A phenylalanine on a loop of the target, a Sel1 repeat family protein from Alphaproteobacteria, was the landmark of this site. The starting minibinder met it and the surrounding helices with its own first and third helices.

Target: MFPLPGARLAGLVVAAAMGWTLSGQAAEITDDMRARAAEAGVVIEHPHDPKRPYQSTDYLLRDTNVRYMQGLRYASVFQLGDAFEMFLLGARRGHALSQIHLGKYYANGQGTDVDLVEAYKWFRLSDEPNANYYMDVLADEMTPVEVTEAEQRARTFVGSYE

Starting binder: MTSKEKLKKKKFLLELDIELYEPLFGDDAKPVIEKINEALEIIEKIENKSDEEIEKYSEEIDKRVLDILESKEDLMFFAVQNANRKR

Computed backbone of the complex, before any changes:
Amino acid sequence: MFPLPGARLAGLVVAAAMGWTLSGQAAEITDDMRARAAEAGVVIEHPHDPKRPYQSTDYLLRDTNVRYMQGLRYASVFQLGDAFEMFLLGARRGHALSQIHLGKYYANGQGTDVDLVEAYKWFRLSDEPNANYYMDVLADEMTPVEVTEAEQRARTFVGSYE
Amino acid sequence: MTSKEKLKKKKFLLELDIELYEPLFGDDAKPVIEKINEALEIIEKIENKSDEEIEKYSEEIDKRVLDILESKEDLMFFAVQNANRKR
């Protein structure tokens, strides 16, 4: 493989540290982060089992922004499955920032299997000004057929607020 | 919780972010670390003040924390994308 110009070392270190290809070191670090936060009295508790419908409690009658903030808090301590569920809830409701983060999670396999077509679709659906930037990043890794499929999925998407 | 207690928890999480993100991301984390240090600088100026005085800064600190949280998501996204291109 001929190396590209510029530094790639940071990217290799991150991939190894996150444990996605070579080690569980990132998983150990995220467990340590959760434990140290708990020692300090900062624990991010999920109000429901993530695998159950979120419909049984009315005390969490929150707008979509509450779900988005919960997702960011989960992500900050590497509870990526919980973060994915919060961003998925917001994205289906048409929340643009949730759609951006859901796209990132599909692109990287965070809380889900990697799926670049879904990632591109969610970026396309988002009204955020920077959505085009993320789509351009992904397009470098996608075939024209995959991009066409993602565009088609976006055009036929029907959300909860649609 | 009081404003002082909320501030203490925010400070702790920001300090943990530095400890975790520098070894994971190296030089790529520098822009996020800079934002964290800016927020910590404000917190350190006010942390010993009254709850009423601390509350005057709550909106600015919350906005900075939100920006940091979102910047961490971008850092992770691009770092993984760059690593995937090498593989």

All structures and binding changes here were computed, and none was observed experimentally. Every replacement was made on the binder, in the running best, which at first was the starting design.

## Mutant 1

Glu73 to Val changed a third-helix residue that lay against target His101 and hydrogen-bonded to target Tyr105. Predicted binding deteriorated. No reliable pose emerged, but valine was probably too short for this spot and could not make the hydrogen bond.

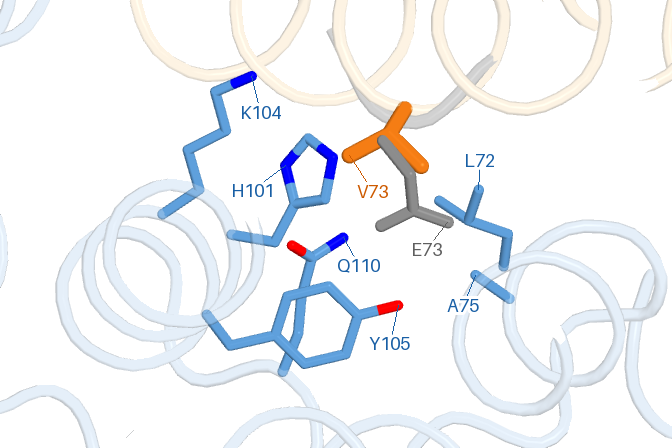
Glu73 to Val near target His101 and Tyr105, with the old side chain gray, the new one orange and target residues blue. Throughout, dashed lines are the polar contacts of just the one model drawn; only those that persist from model to model count as bonds in the text.

## Mutant 2

Glu19 to Lys, in the first helix, came with Phe77 to Leu, in the third. The glutamate had paired with target Arg36, and the ring had touched target Lys104, Tyr134 and Val137. Swapped into the running best, the pair impaired modelled binding. The placement was uncertain; repulsion from the arginine or a smaller hydrophobic contact could have been responsible.

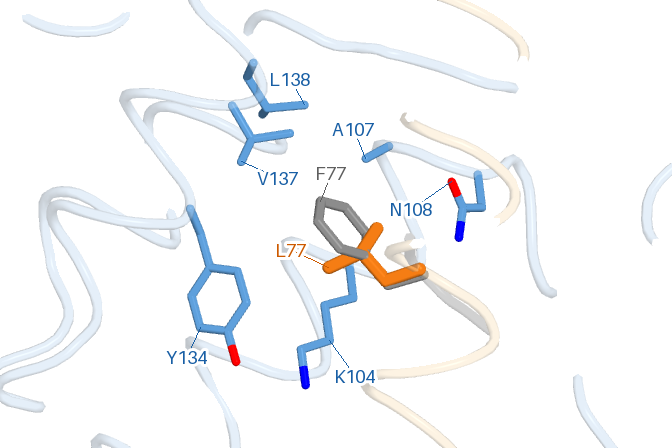
Phe77 to Leu, overlaid on the earlier pose, with target Lys104, Tyr134 and Val137.

## Mutant 3

Tyr21 to Phe and Glu70 to Leu altered residues touching target Phe78 and Leu72, respectively; Glu70 had also hydrogen-bonded to target Tyr68. This mutant was expected to bind less tightly than the running best. Its pose was unresolved, though both replacements removed polar groups, and leucine could not have kept the Tyr68 bond.

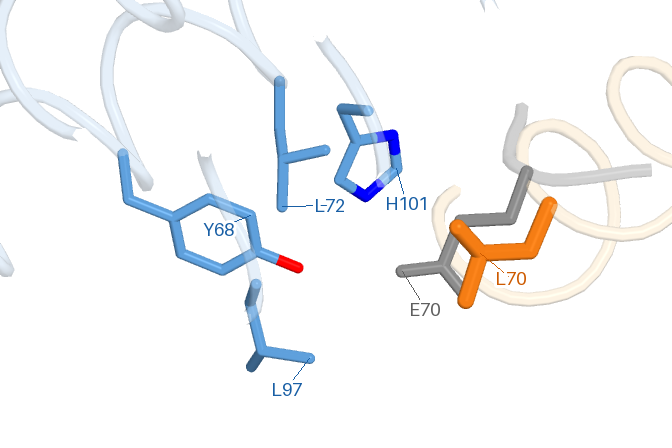
Glu70 to Leu beside target Tyr68 and Leu72.

## Mutant 4

Tyr21 to Gly and Phe77 to Val replaced the rings facing target Phe78 and Tyr134, respectively. Predicted affinity fell far below the running best. No dependable complex was obtained. Both helices likely lost packing, and glycine may also have loosened the first.

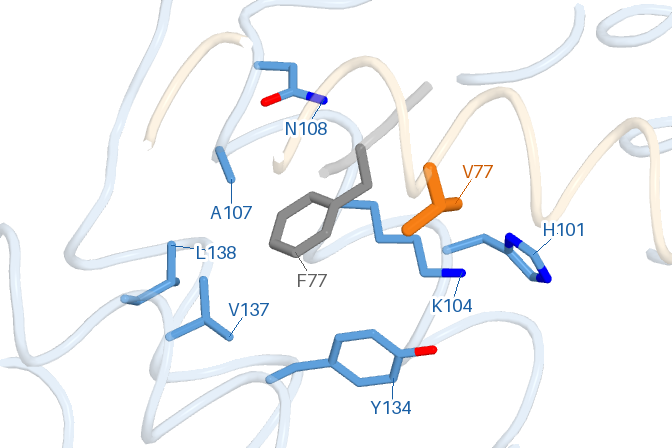
Phe77 to Val, overlaid on the earlier pose, near target Tyr134 and Val137.

## Mutant 5

Phe77 to Val appeared again, now with Leu20 to Val, whose leucine had nestled against target Ile29, Met33 and Phe78. Computed binding deteriorated sharply, leaving no trustworthy pose. The shared Val77 was a suspect, but it was never tested alone, and shortening Leu20 could also have left a gap.

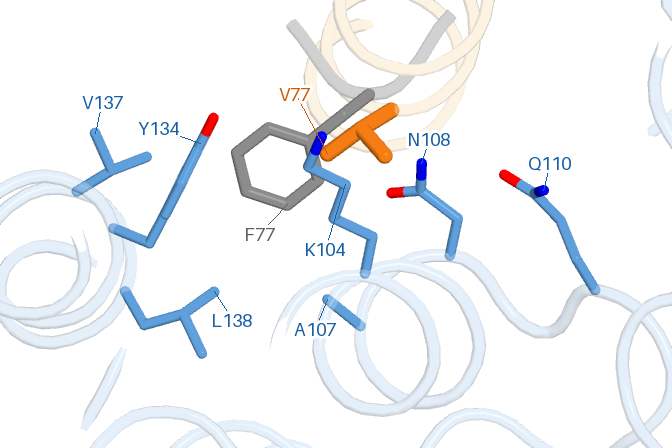
Phe77 to Val, laid onto the earlier pose, among target Lys104, Tyr134 and Val137.

## Mutant 6

Glu70 to Trp and Asp74 to Gln removed two third-helix acids. Glu70 had bonded to target Tyr68, while Asp74 had made a salt bridge to target Lys104 and a hydrogen bond to target Tyr134. Together they impaired predicted binding. The geometry stayed unclear, but neutral glutamine could not preserve the salt bridge, and tryptophan may have been too bulky.

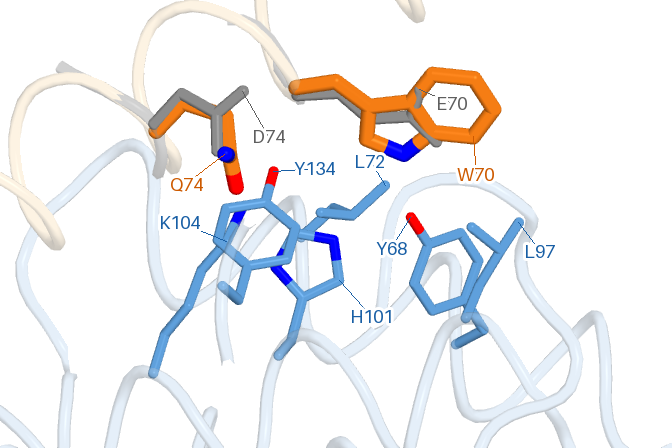
Glu70 to Trp and Asp74 to Gln, overlaid on the earlier pose, near target Tyr68, Lys104 and Tyr134.

## Mutant 7

Leu24 to Lys changed a first-helix neighbour of target Phe78, and Asp74 to Met changed the partner of target Lys104. The prediction was for looser binding than the running best. Without a firm pose, I could only suspect the added charge at a hydrophobic contact, the missing salt bridge, or both.

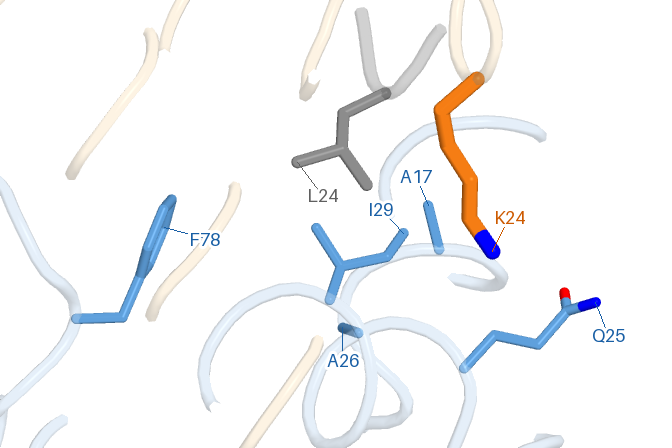
Leu24 to Lys, overlaid on the earlier pose, near target Ile29 and Phe78.

## Mutant 8

Phe78 to Leu and Ala79 to Arg were adjacent on the third helix. The binder's Phe78 had rested on target Tyr133 and Tyr134, while Ala79 had no consistent partner. Modelled affinity decreased, and the binder could not be placed reliably. Leucine may have covered the tyrosines less well, although the arginine's effect could not be separated.

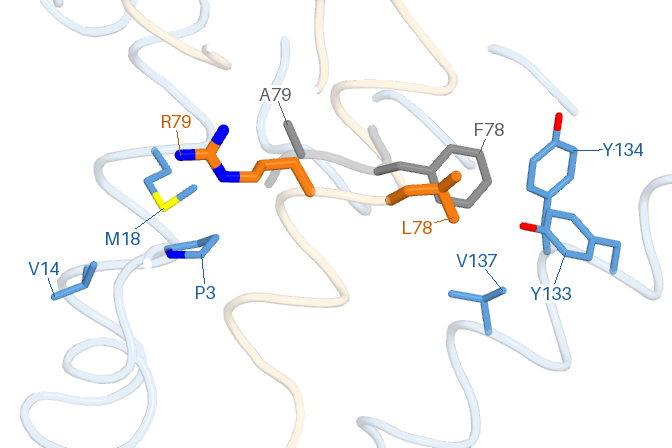
Phe78 to Leu and Ala79 to Arg near target Tyr133 and Tyr134.

## Mutant 9

Asp17 to Phe changed a first-helix residue that only grazed target Ser76. Predicted binding deteriorated, with no settled pose. So slight a contact did not explain the loss, though a large nonpolar group may have fitted poorly beside the serine.

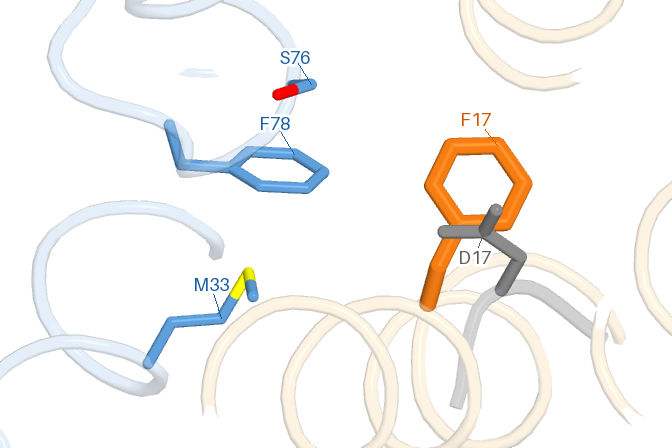
Asp17 to Phe near target Ser76 and Phe78.

## Mutant 10

Leu13 to Val shortened a first-helix side chain resting on target Val42. The swap left computed binding about the same and was not kept. Valine still reached Val42, which the binder's Phe12 now touched too. The shifted pose lost other contacts, including binder Leu20 with target Ile29, so gains and losses may have cancelled.

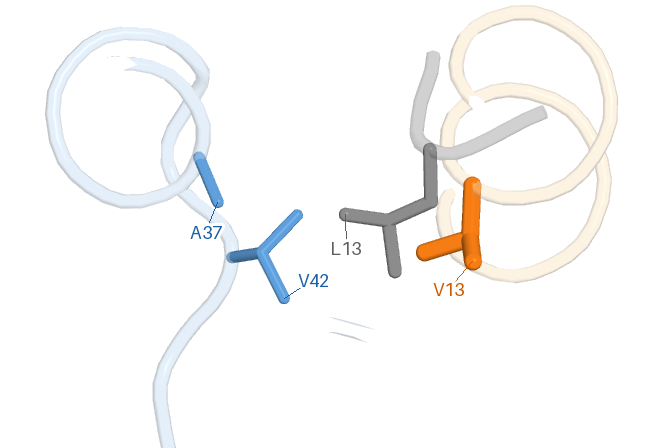
Leu13 to Val beside target Ala37 and Val42.

## Mutant 11

Lys72 to Asn altered a third-helix contact with target Ser76, and Asp74 to Leu replaced the acid bonded to target Lys104 and Tyr134. This mutant was expected to bind less tightly. Its pose was also doubtful. Every mutant lacking Asp74 had now lost ground, suggesting that the charge mattered, although each carried a second replacement.

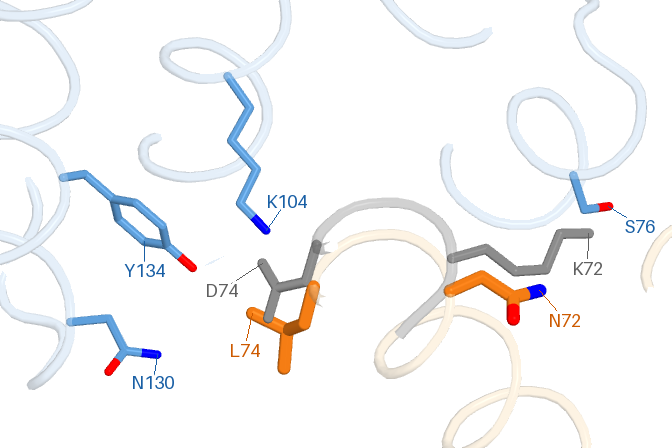
Asp74 to Leu and Lys72 to Asn with target Ser76, Lys104 and Tyr134.

## Mutant 12

Lys9 to Gln came with Gln81 to Arg. Lys9, in the first helix, had touched target Val42 and hydrogen-bonded to the target's Gly41 backbone; Gln81, in the third, had bonded to target Asn108. Predicted affinity increased greatly, and this became the running best.

Gln9 kept only the Val42 contact. Arg81 retained the Asn108 bond and reached further across the target, bonding to the Ala107 backbone, lying along Val137 and Leu138, and forming a salt bridge with Glu141. As the pose shifted, binder Phe77 reached target Phe123 and binder Asn84 bonded to Glu141. Arginine's long stem and charged tip plausibly drove the gain, but neither replacement was tested alone.

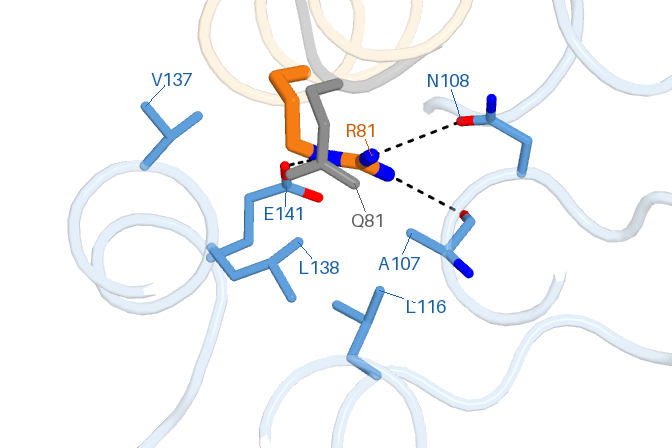
Gln81 to Arg among target Ala107, Asn108, Val137 and Glu141.

## Mutant 13

Met76 to Lys changed a third-helix residue that now touched target Ala26 and Asn108. Modelled binding improved, and the replacement was carried forward.

Lys76 lay against target Phe78 and hydrogen-bonded to the target's Ala75 backbone, while its own backbone bonded to target Asn108. In the adjusted pose, binder Tyr21 regained Phe78 and bonded to the target's Ser76 backbone. Lysine probably suited the spot by offering methionine-like length plus a hydrogen-bond donor.

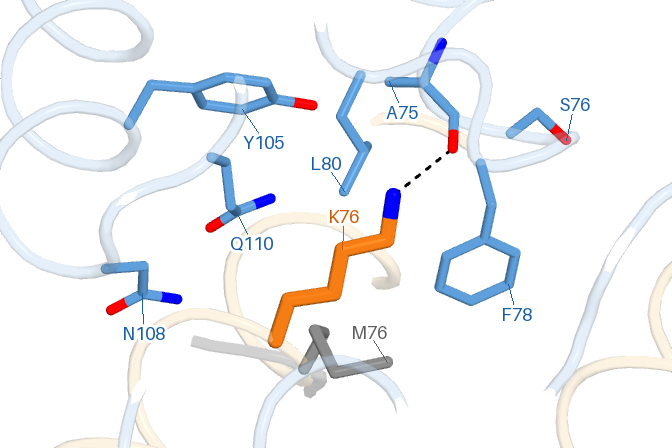
Met76 to Lys with target Ala75, Phe78 and Asn108.

## Mutant 14

Leu13 to Ile revisited the contact with target Val42. Swapped into the running best, it impaired predicted binding. Ile13 left Val42 and merely brushed target Ser76, while binder Leu24 lost target Phe78 and binder Lys76 lost its bond to target Ala75. Valine, also β-branched, had been tolerated in the starting design, so the displaced pose seemed a better explanation than branching alone.

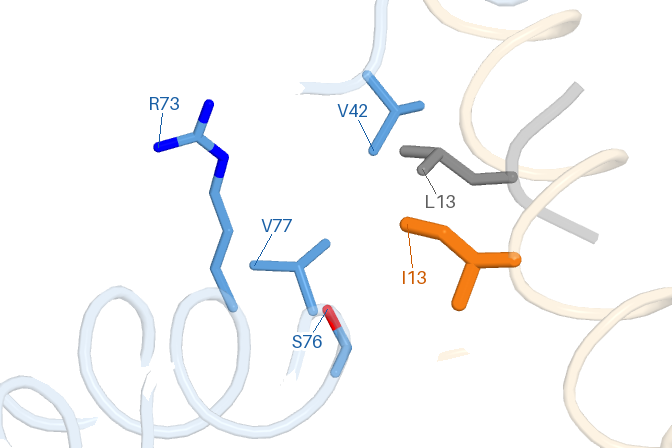
Leu13 to Ile near target Val42 and Ser76.

## Mutant 15

Asp17 to Leu and Glu70 to Ile replaced acids that were hydrogen-bonded to target Ser76 and Tyr68, respectively. This mutant was predicted to bind far less tightly. Both bonds disappeared, and Ile70 only skimmed target His101 and Lys104. Leu17 met target Phe78, but binder Tyr21 and Leu24 lost it. The polar contacts may have helped hold the helices in register.

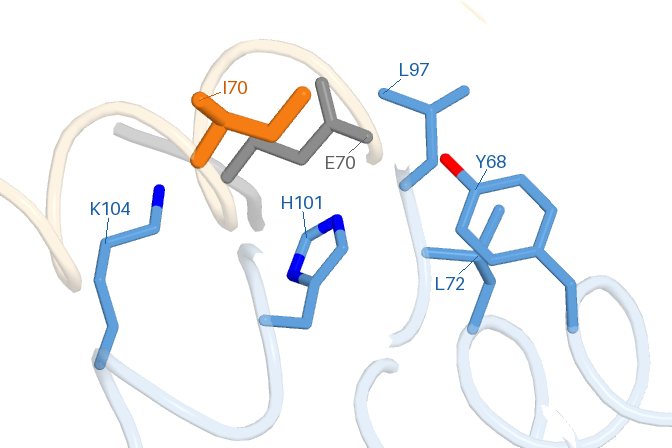
Glu70 to Ile near target Tyr68, His101 and Lys104.

## Mutant 16

Arg81 to Tyr replaced the residue linking target Ala107, Asn108 and Glu141. Computed affinity dropped steeply. Tyrosine touched target Val137 and Glu141 and bonded to the Val137 backbone, but gave up the arginine's hydrogen bonds and salt bridge. Binder Arg85 paired with Glu141 instead, apparently without compensating. This supported a major role for Arg81.

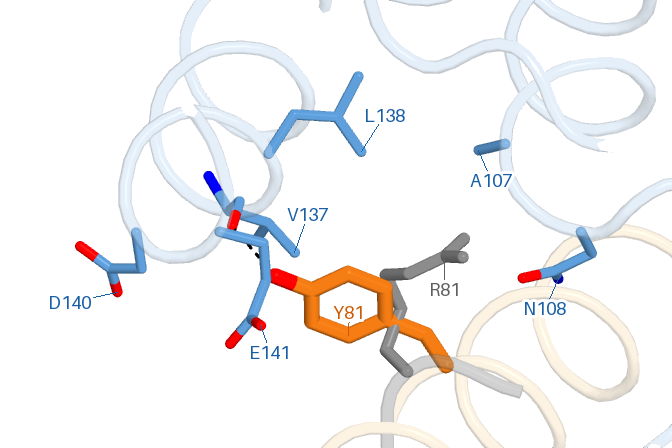
Arg81 to Tyr among target Asn108, Val137 and Glu141.

## Mutant 17

Lys76 to Ser and Asn84 to Phe changed residues bonded to target Ala75 and Glu141, respectively. Predicted binding deteriorated severely. The serine hardly reached target Asn108, and Phe84 leaned on target Gly19 and Glu141 without a hydrogen bond. Binder Tyr21 and Leu24 again slipped off target Phe78. Either lost bond could have contributed.

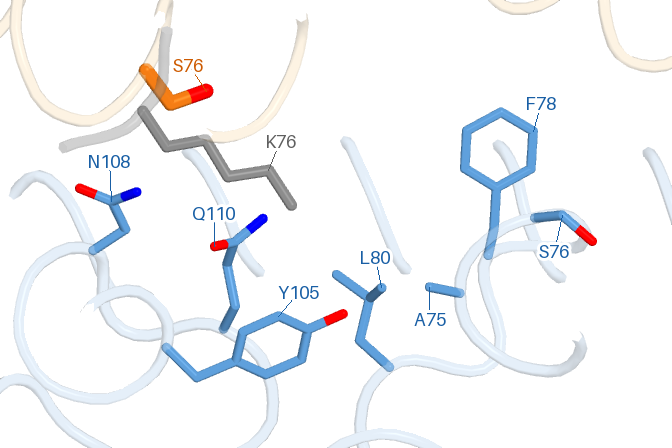
Lys76 to Ser near target Ala75, Phe78 and Asn108.

## Mutant 18

Phe77 to His changed the ring enclosed by target Lys104, Ala107, Phe123, Tyr134, Val137 and Leu138. The swap greatly impaired modelled binding, and no credible pose remained. Histidine was probably too small and polar for this largely hydrophobic pocket, consistent with the losses in the paired leucine and valine mutants.

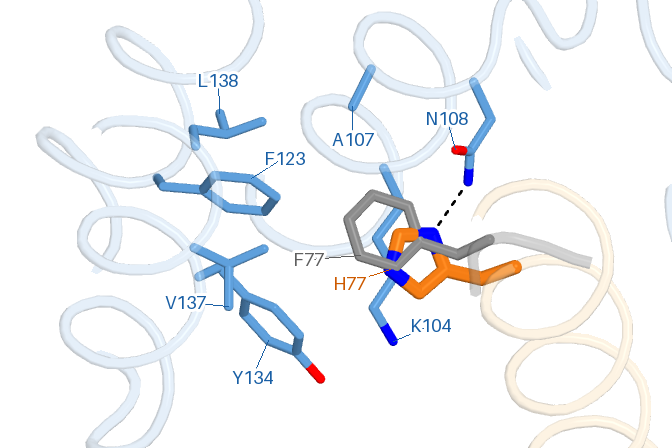
Phe77 to His among target Phe123, Tyr134, Val137 and Leu138.

## What the predictions favored

The overall best was mutant 13, carrying Lys9 to Gln, Met76 to Lys and Gln81 to Arg. It had a confidently modelled interface and was predicted to bind far better than the start.

Final binder: MTSKEKLKQKKFLLELDIELYEPLFGDDAKPVIEKINEALEIIEKIENKSDEEIEKYSEEIDKRVLDILESKEDLKFFAVRNANRKR

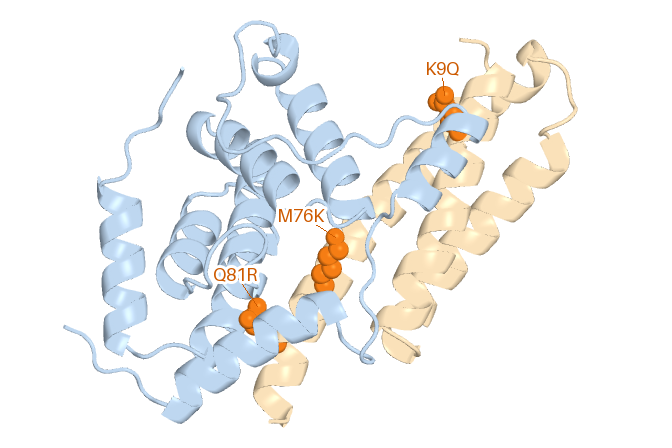
The final complex, with the target pale blue, the binder pale orange and side chains differing from the start as orange spheres.

On the binder's third helix, the predictions favored phenylalanine at 77 in the hydrophobic pocket, arginine at 81 spanning target Asn108 and Glu141, and lysine at 76 reaching the target's Ala75 backbone. They also favored glutamate at 73 facing target Tyr105. Paired replacements suggested, less firmly, keeping acids at 70 and 74 and an aromatic ring at 78.

On the first helix, the favored design kept Leu20 on target Ile29 and Met33, Tyr21 and Leu24 around target Phe78, Leu13 on target Val42, Asp17 by target Ser76, and Glu19 opposite target Arg36. The predictions argued against shrinking the aromatic anchors, trading hydrogen-bonding side chains for hydrophobic ones, or pulling Tyr21 and Leu24 away from the target's loop phenylalanine.